# Designing a minibinder against a bacterial HIT domain-containing protein

The surface covered by the binder lies on a HIT domain-containing protein from the candidate phyla of bacteria. It consists mostly of loops, together with a helical stretch near the N-terminus, and it mixes charged and nonpolar side chains.

Target sequence: MTKNDCLFCKIINNEIPNYRVYEDEEFIAFLDAFPAVEGYTLVVPKKHYRWVWDVENIGRYFEVCQKIAKHYQKVTGDDRVYSMIIGEEVPHAHIRIIPGNDESFNEKFYKFLEATQTKDMLAEDKAKEMLKKFKL

Starting binder, 82 residues: GRVYVTARMVSDDGKVYLAEGTVEVKDDGSVSRRDADIELTEVDPDVEVEDTETSPPILMLLYYSFPHIAGKISSVRVIDLN

In silico complex, binder last:
């Protein structure tokens, strides 16, 4: 079911201008409207799921993402393709596929990754406590 | 050039909002989020906005600016500030 006020549902229904790079019965991929790099792409399910992890056919979803990423490796001549799953602002599942051939963007992306890590190695006693909570 | 945009938006729960402010439109017709100063305010449902000609980039900017609570745009007024 498509929500009336969902941005990506409007894009899926062509209610808003969009530039589709891939489409099948379950998934669509389109260029980001405000791209940080050339080829910055969003891959979304046509059915409205809140999170990527809610997508029923999630294996097929990642196969579509893989297909696009491999195509972008050929297009750019660079085997780096980055991805992020965040989904906070638009409440419709989406995966970002980001060509890795723009060094200015890559530098910002690596700074973000570095900033999200602690400098201290995880201590054994803390790891054991974490495993009690998080281990499947 | 600069334009002033006023958009009347209706959310699924029936609340009405105005999205309004200035937008820089480049010579090729594109817009930048960095140079757009648009704010969303809940208003009385009987507030009306004169519908004028707008463009796909301005509509995209409006929808992308308020993805969490963006309702359906019912009317848009665009005034050239130049």
């Amino acid at each position: 079911m498509t929500k009336n006020d969902c941005l990506f549902c409007k894009i899926i229904n062509n209610e808003i201008p969009n530039y589709r790079v891939y489409e099948d019965e379950e998934f669509i991929a389109f260029l980001d409207a405000f791209p940080a790099v050339e080829g910055y792409t969003l891959v979304v399910p046509k059915k409205h799921y809140r999170w990527v992890w809610d997508v029923e056919n999630i294996g097929r979803y990642f196969e579509v993402c893989q297909k696009i990423a491999k195509h972008y490796q050929k297009v750019t001549g660079d085997d780096r393709v980055y991805s992020m799953i965040i989904g906070e602002e638009v409440p419709h599942a989406h995966i970002r596929i980001i060509p890795g051939n723009d060094e200015s963007f890559n530098e910002k992306f690596y700074k973000f990754l570095e900033a999200t890590q602690t400098k201290d190695m995880l201590a054994e006693d803390k790891a054991k406590e974490m495993l009690k909570k998080f281990k499947l | 050039g600069r334009v002033y945009v006023t958009a009347r938006m209706v959310s699924d729960d029936g609340k009405v909002y105005l999205a309004e402010g200035t937008v820089e439109v480049k010579d090729d017709g594109s817009v930048s989020r960095r140079d757009a100063d648009i704010e969303l305010t809940e208003v009385d449902p009987d507030v009306e906005v004169e519908d004028t000609e707008t463009s796909p980039p301005i509509l995209m900017l409006l929808y992308y600016s308020f993805p969490h609570i963006a309702g359906k745009i019912s009317s848009v007024r665009v005034i050239d500030l130049n």

On the target, K3, D5 and C6 lead into the helix bearing L7, K10 and I11, which is followed by a loop with E15, I16, P17 and Y19. Other loops contribute A33 and F34, and the run of E88, E89, V90 and P91.

Nothing here was measured: the structures were predicted, and each outcome came from comparing computed interfaces. Each trial applied substitutions chosen by a script to the parent, meaning the best design up to that point. The first parent was the starting binder, which could not be placed on the target with confidence.

## Trial 1: R33K, H68R and K72T

With R33K and H68R in the binder's loops and K72T in its fourth strand, the modelled interaction got stronger. The binder now had a credible position. Its K33 rested against target F34, while R68 lay along target E88 and E89, forming a salt bridge with E88 and a hydrogen bond to that residue's backbone. T72 only grazed target N4 and K10.

Arginine suits an acidic loop because it is long and reliably positive, whereas histidine is mostly neutral. Removing a lysine near target K10 may also have eased repulsion. No substitution could be credited alone, and all three were carried forward.

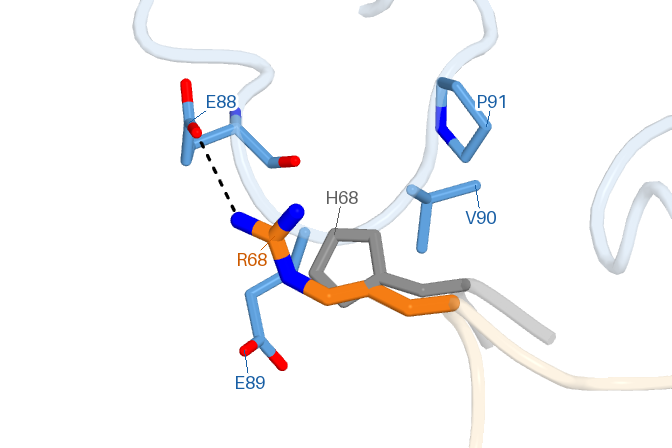
H68R beside target E88, E89, V90 and P91, with the old side chain in gray, the new one in orange and target residues in blue. Each close-up shows one of several predicted models, with close polar atoms joined by dashes; some don't hold up in repeat predictions, and the text doesn't count them.

## Trial 2: S11H, Y63M and T72K

Combining S11H in the binder's first strand, Y63M in its helix and the reversal T72K lowered predicted affinity. The binder's placement became uncertain again. In the parent, Y63 had lain against target K10 and I16, and S11 had just brushed target D5.

A tyrosine ring offers a broad face to both isoleucine and the carbon chain of lysine, which flexible methionine may not have matched. The restored lysine was another suspect. The parent was kept.

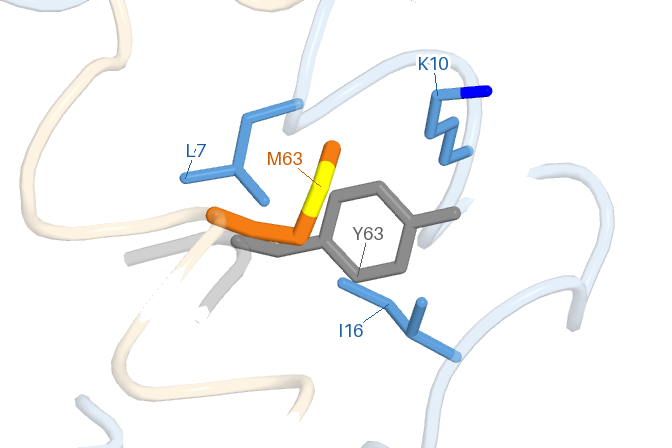
Y63M with target L7, K10 and I16.

## Trial 3: P67R

P67R, in the loop after the binder's helix, was predicted to be harmless, leaving the design about level with the parent. Like proline, arginine touched target E89 and V90, and it added a salt bridge to E89. Binder G71 also gained a backbone hydrogen bond with target D5.

However, binder D12 lost its packing on target N4 and the hydrogen bond from its backbone to D5, and binder P56 left target P17. Gains and losses may have cancelled, and proline stayed.

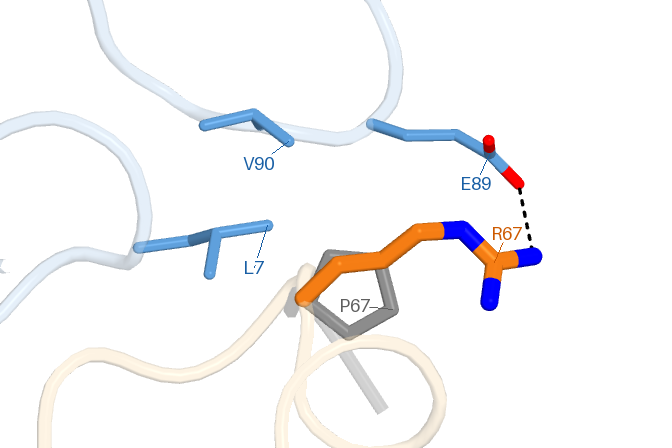
P67R with target L7, E89 and V90.

## Trial 4: S11Y

S11Y, in the first strand, made the modelled interaction much stronger. Yet the tyrosine, like the serine, made only glancing contact with target D5. The differences lay elsewhere: binder M60 met target Y19, I69 settled against D5, and the backbone of A70 hydrogen-bonded to the backbone of D5. Binder D12 gave up a hydrogen bond to the D5 backbone, and P67 lost touch with target V90.

The tyrosine's own contact did not explain so large a gain. One plausible reading is that the ring supported the binder's loop around positions 69 and 70. This design became the parent.

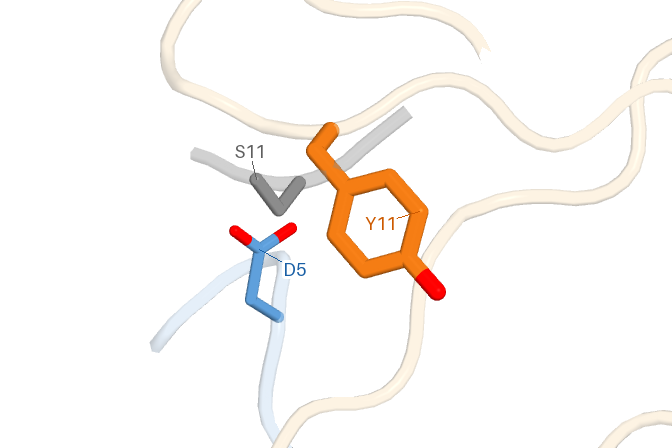
S11Y beside target D5.

## Trial 5: Y11N and P56M

Predicted affinity was much lower when Y11N was paired with P56M in the helix. Asparagine still brushed target D5, and methionine took over proline's contact with target P17, so little changed locally.

Although binder P67 regained target V90, the contacts that had arrived with Y11 disappeared: M60 with Y19, I69 with D5, and the backbone bond from A70 to D5. That pattern pointed toward the missing tyrosine, though P56M may have shared the blame. Neither substitution was retained.

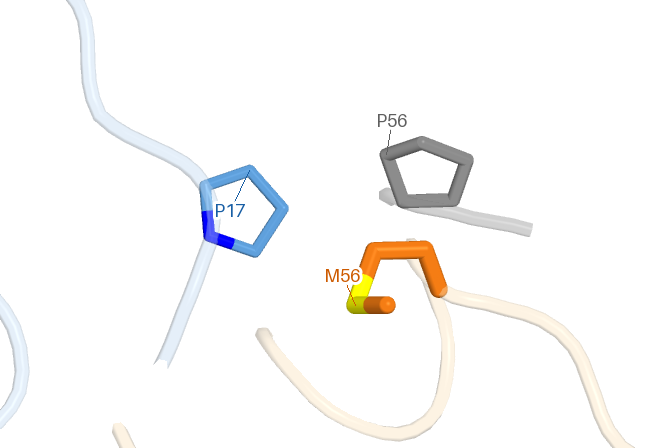
P56M beside target P17.

## Trial 6: Y11T

On its own, Y11T was predicted to be harmful. Threonine grazed target D5 as tyrosine had, and binder A70 picked up a contact with target C6, but the same M60, I69 and A70 interactions vanished as in trial 5.

This isolated the effect of position 11. Serine, asparagine and threonine all went without those interactions, suggesting that a large ring there shaped how other residues met the target. Y11 remained.

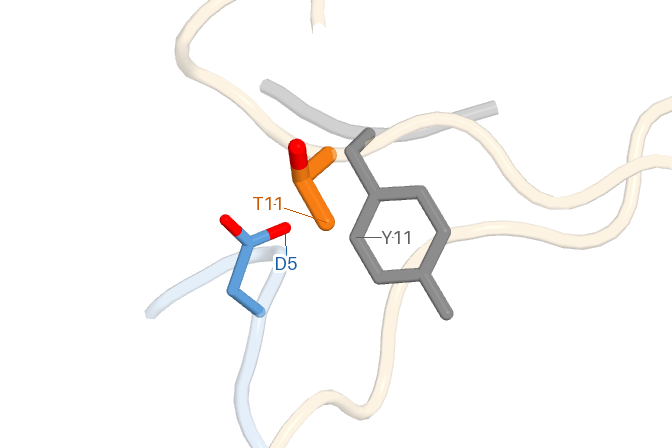
Y11T beside target D5.

## Trial 7: P67V

The loop substitution P67V weakened the modelled interaction. Proline had touched only target E89 in this parent, whereas valine also reached L7 and V90, and the backbone of binder A70 gained a hydrogen bond to target K10.

The interface therefore looked richer while faring worse, and the contacts did not account for it. Proline restricts the backbone, so it may have held the loop in a useful shape. The parent was unchanged.

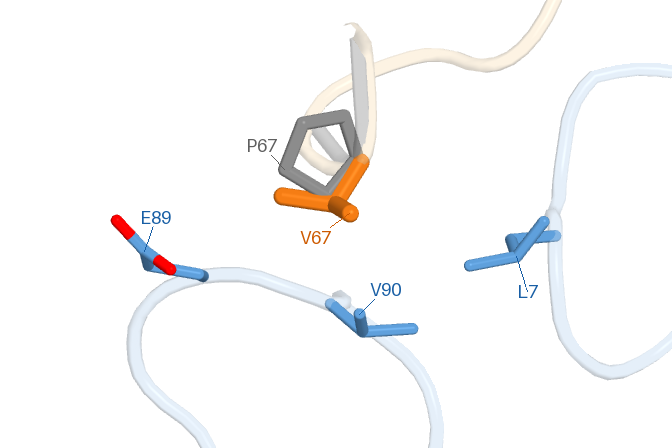
P67V with target L7, E89 and V90.

## Trial 8: P67Y

Predicted affinity was also lower with P67Y. The tyrosine kept the contact with target E89 and extended to V90, with no losses elsewhere.

Again, extra contact brought no benefit. If proline's rigidity mattered, valine and tyrosine may both have paid for losing it, while arginine in trial 3 could have offset the cost with its salt bridge. P67 was retained.

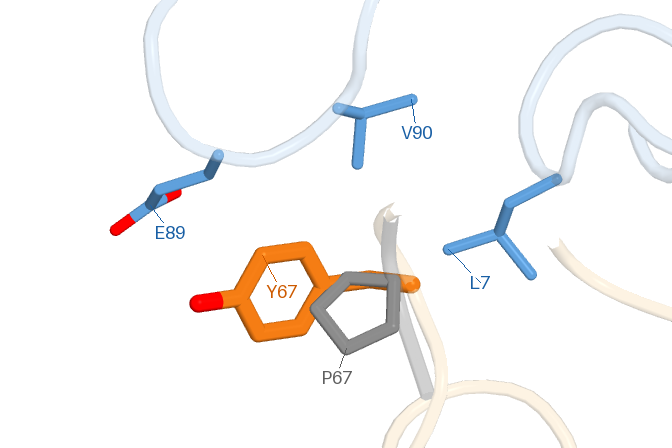
P67Y with target L7, E89 and V90.

## Trial 9: P56Y and P67A

Together, P56Y in the helix and P67A in the following loop were predicted to be very harmful. The binder no longer had a reliable position on the target. In the parent, P56 had sat against target P17 and P67 against target E89.

Replacing two prolines could have loosened the binder, or tyrosine could have crowded P17. Without a trustworthy structure these explanations could not be separated, and the pair was dropped.

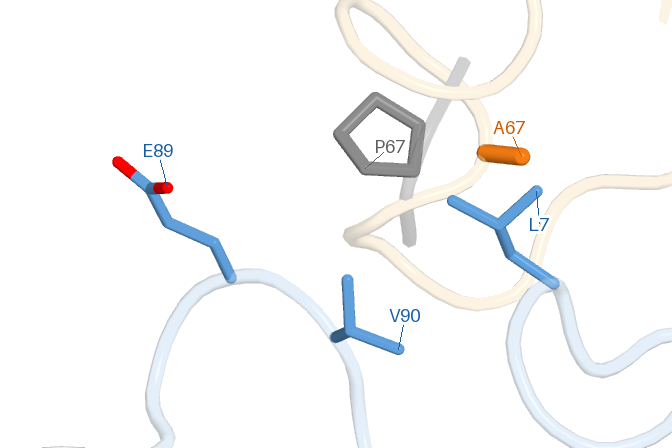
P67A with target L7, E89 and V90.

## Trial 10: I69H and G71W

The modelled interaction became much weaker with the loop substitutions I69H and G71W. No dependable arrangement of the complex emerged. Previously, binder I69 had packed against target D5, with G71 just within reach of D5 and K10.

Glycine fits tight spaces and permits backbone angles that other residues resist, so tryptophan may have disrupted this loop. Histidine's share was unknown. The parent stood.

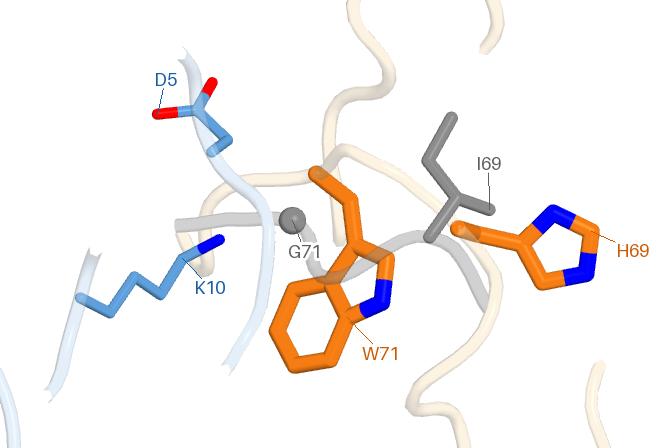
G71W and I69H with target D5 and K10.

## Trial 11: D12S and I69K

D12S and I69K, both in binder loops, raised predicted affinity. D12 had hydrogen-bonded to target N4 and packed on N4 and D5, but it also held a negative charge close to that of D5. Serine gave up the N4 bond and the packing, kept the hydrogen bond from its backbone to D5, and added another through its hydroxyl. K69 lay against D5 as isoleucine had.

The pair removed a negative charge and added a positive one around the same aspartate, a likely reason for the gain, although lysine formed no salt bridge. Both were carried forward.

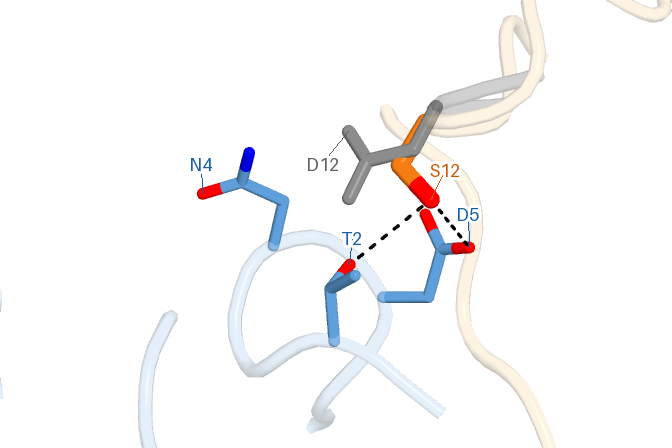
D12S with target T2, N4 and D5.

## Trial 12: P56K, L59F and K69R

The helix substitutions P56K and L59F, combined with K69R in the loop, were predicted to be helpful. K56 preserved the contact with target P17, and F59 joined it, where leucine had made no consistent contact. R69 stayed against target D5 and now formed a salt bridge with it. Binder T72 also reached target M1.

Aromatic rings pack well on proline, and arginine's flat charged tip pairs well with a carboxylate. Either could have contributed, and all three substitutions entered the parent.

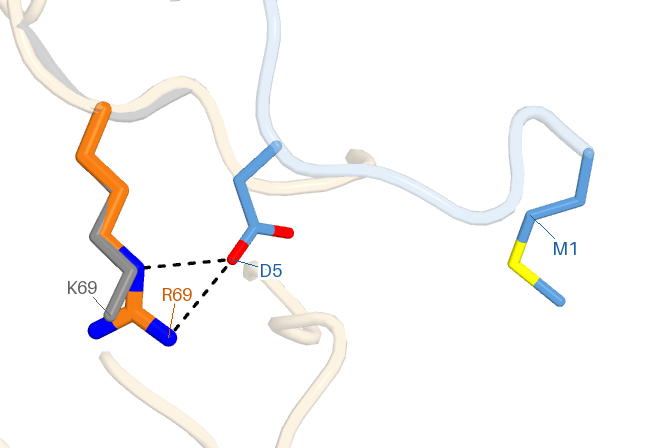
K69R with target M1 and D5.

## Trial 13: V31A, K33Q and K56P

Predicted affinity was lower after the loop substitutions V31A and K33Q and the helix reversal K56P. A31 skimmed target F34 as valine had, Q33 kept lysine's packing on F34, and P56 still met target P17. Binder S12 gained a contact with target N4, while T72 lost M1.

These small shifts offered no clear explanation. Losing two positive charges against a target with several acidic residues was one possibility. The set was discarded.

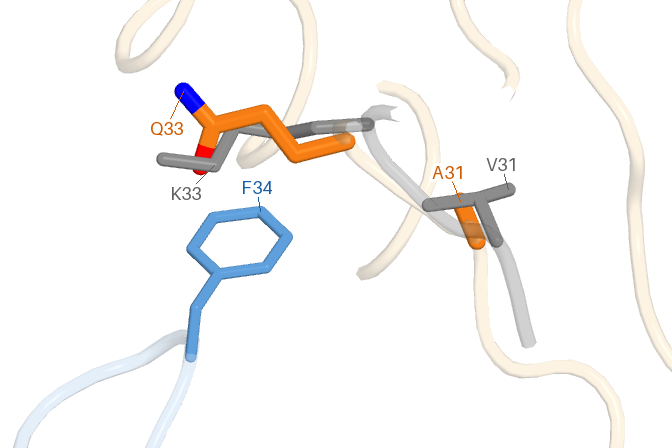
K33Q and V31A with target F34.

## Trial 14: T54V and A70T

Two loop substitutions, T54V and A70T, strengthened the modelled interaction. Position 54 had no lasting contact with the target before or after. T70 retained alanine's backbone bond with target D5 and its packing on L7 and K10, while binder R68 lost its hydrogen bond to the backbone of target E88.

The contacts left the gain unexplained. Threonine may have filled the space beside L7 and K10 more fully, or valine may have steadied the binder itself. Both were kept.

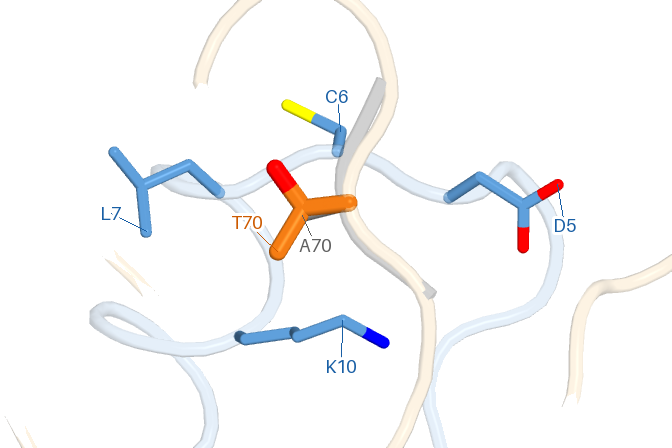
A70T with target D5, C6, L7 and K10.

## Trial 15: S12V, Y63W and T70W

Introducing S12V and T70W in the loops and Y63W in the helix made predicted affinity much lower. The binder could no longer be positioned with confidence.

Each substitution altered an established contact. Valine lacked the hydroxyl that S12 had offered target D5, and the tryptophans added bulk where Y63 had met K10 and I16 and where T70 had met L7 and K10. Crowding around K10 was plausible but unproven. The parent was retained.

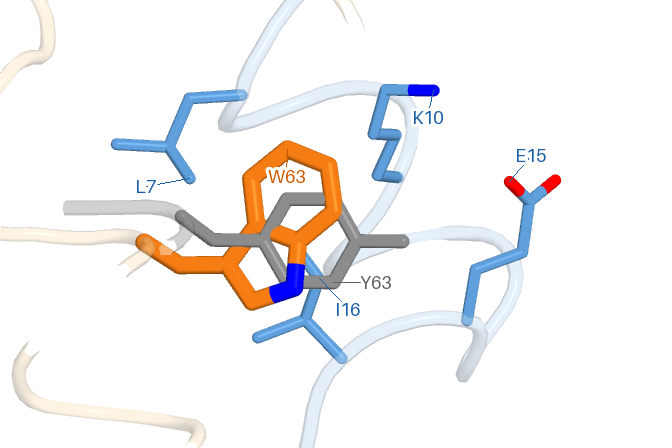
Y63W with target L7, K10, E15 and I16.

## Trial 16: K56E, F59D and L61F

Three helix substitutions, K56E, F59D and L61F, were together predicted to be harmful. E56 still touched target P17, but D59 lost the contact that phenylalanine had made there. F61 packed on target F34, which leucine had only brushed, and binder Y64 gained target I11.

The new packing apparently failed to compensate for the missing ring at P17, the added negative charge, or both. None of the three was adopted.

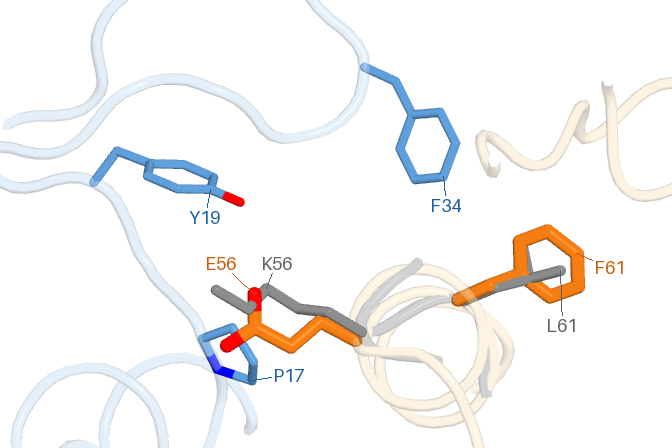
K56E and L61F with target P17, Y19 and F34.

## Trial 17: R68K

R68K, in the loop after the helix, left predicted affinity about the same. Both side chains packed against target E89. The arginine's early bonds to E88 were already absent in this parent, so another long, positive side chain could presumably do the same job. R68 stayed.

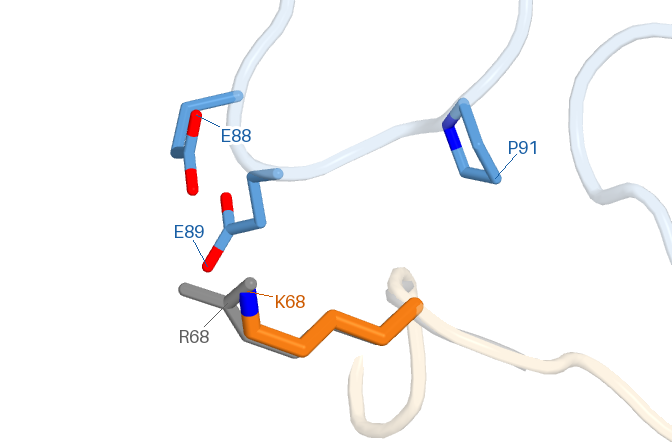
R68K with target E88, E89 and P91.

## The best design

The best design came from trial 14. It had a confidently modelled interface and much higher predicted affinity than the start, and it carried S11Y, D12S, R33K, T54V, P56K, L59F, H68R, I69R, A70T and K72T.

Final sequence: GRVYVTARMVYSDGKVYLAEGTVEVKDDGSVSKRDADIELTEVDPDVEVEDTEVSKPIFMLLYYSFPRRTGTISSVRVIDLN

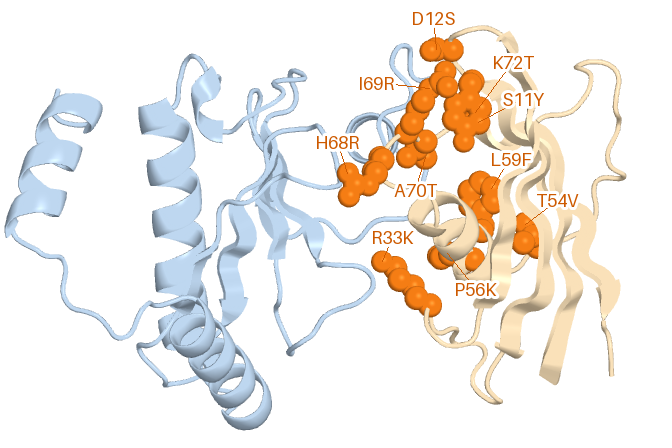
The whole final complex, with the target in pale blue, the binder in pale orange and side chains that differ from the start as orange spheres.

## What this target wants from a binder

The predictions favored hydrogen-bond donors and positive charge around target D5, supplied by binder S12, R69 and the backbone of T70. They also favored tyrosine at binder position 11, the clearest single gain, probably through an indirect effect.

The binder's helix covered the nonpolar surface, with K56, F59 and M60 on target P17, Y63 on K10 and I16, and Y64 on L7, A33 and F34. Aromatic side chains appeared to suit 59, 63 and 64, though none was tested alone. Nearby, binder K33 packed on F34, T70 on L7 and K10, and T72 hydrogen-bonded to K10. Beside target E89, the predictions favored proline at 67, with arginine tolerated, and either arginine or lysine at 68.

They disfavored small polar residues at binder position 11 and valine or tyrosine at 67. On the less certain evidence of combined substitutions, they also argued against acidic residues at 12, 56 and 59, and against tryptophan at 63, 70 and 71.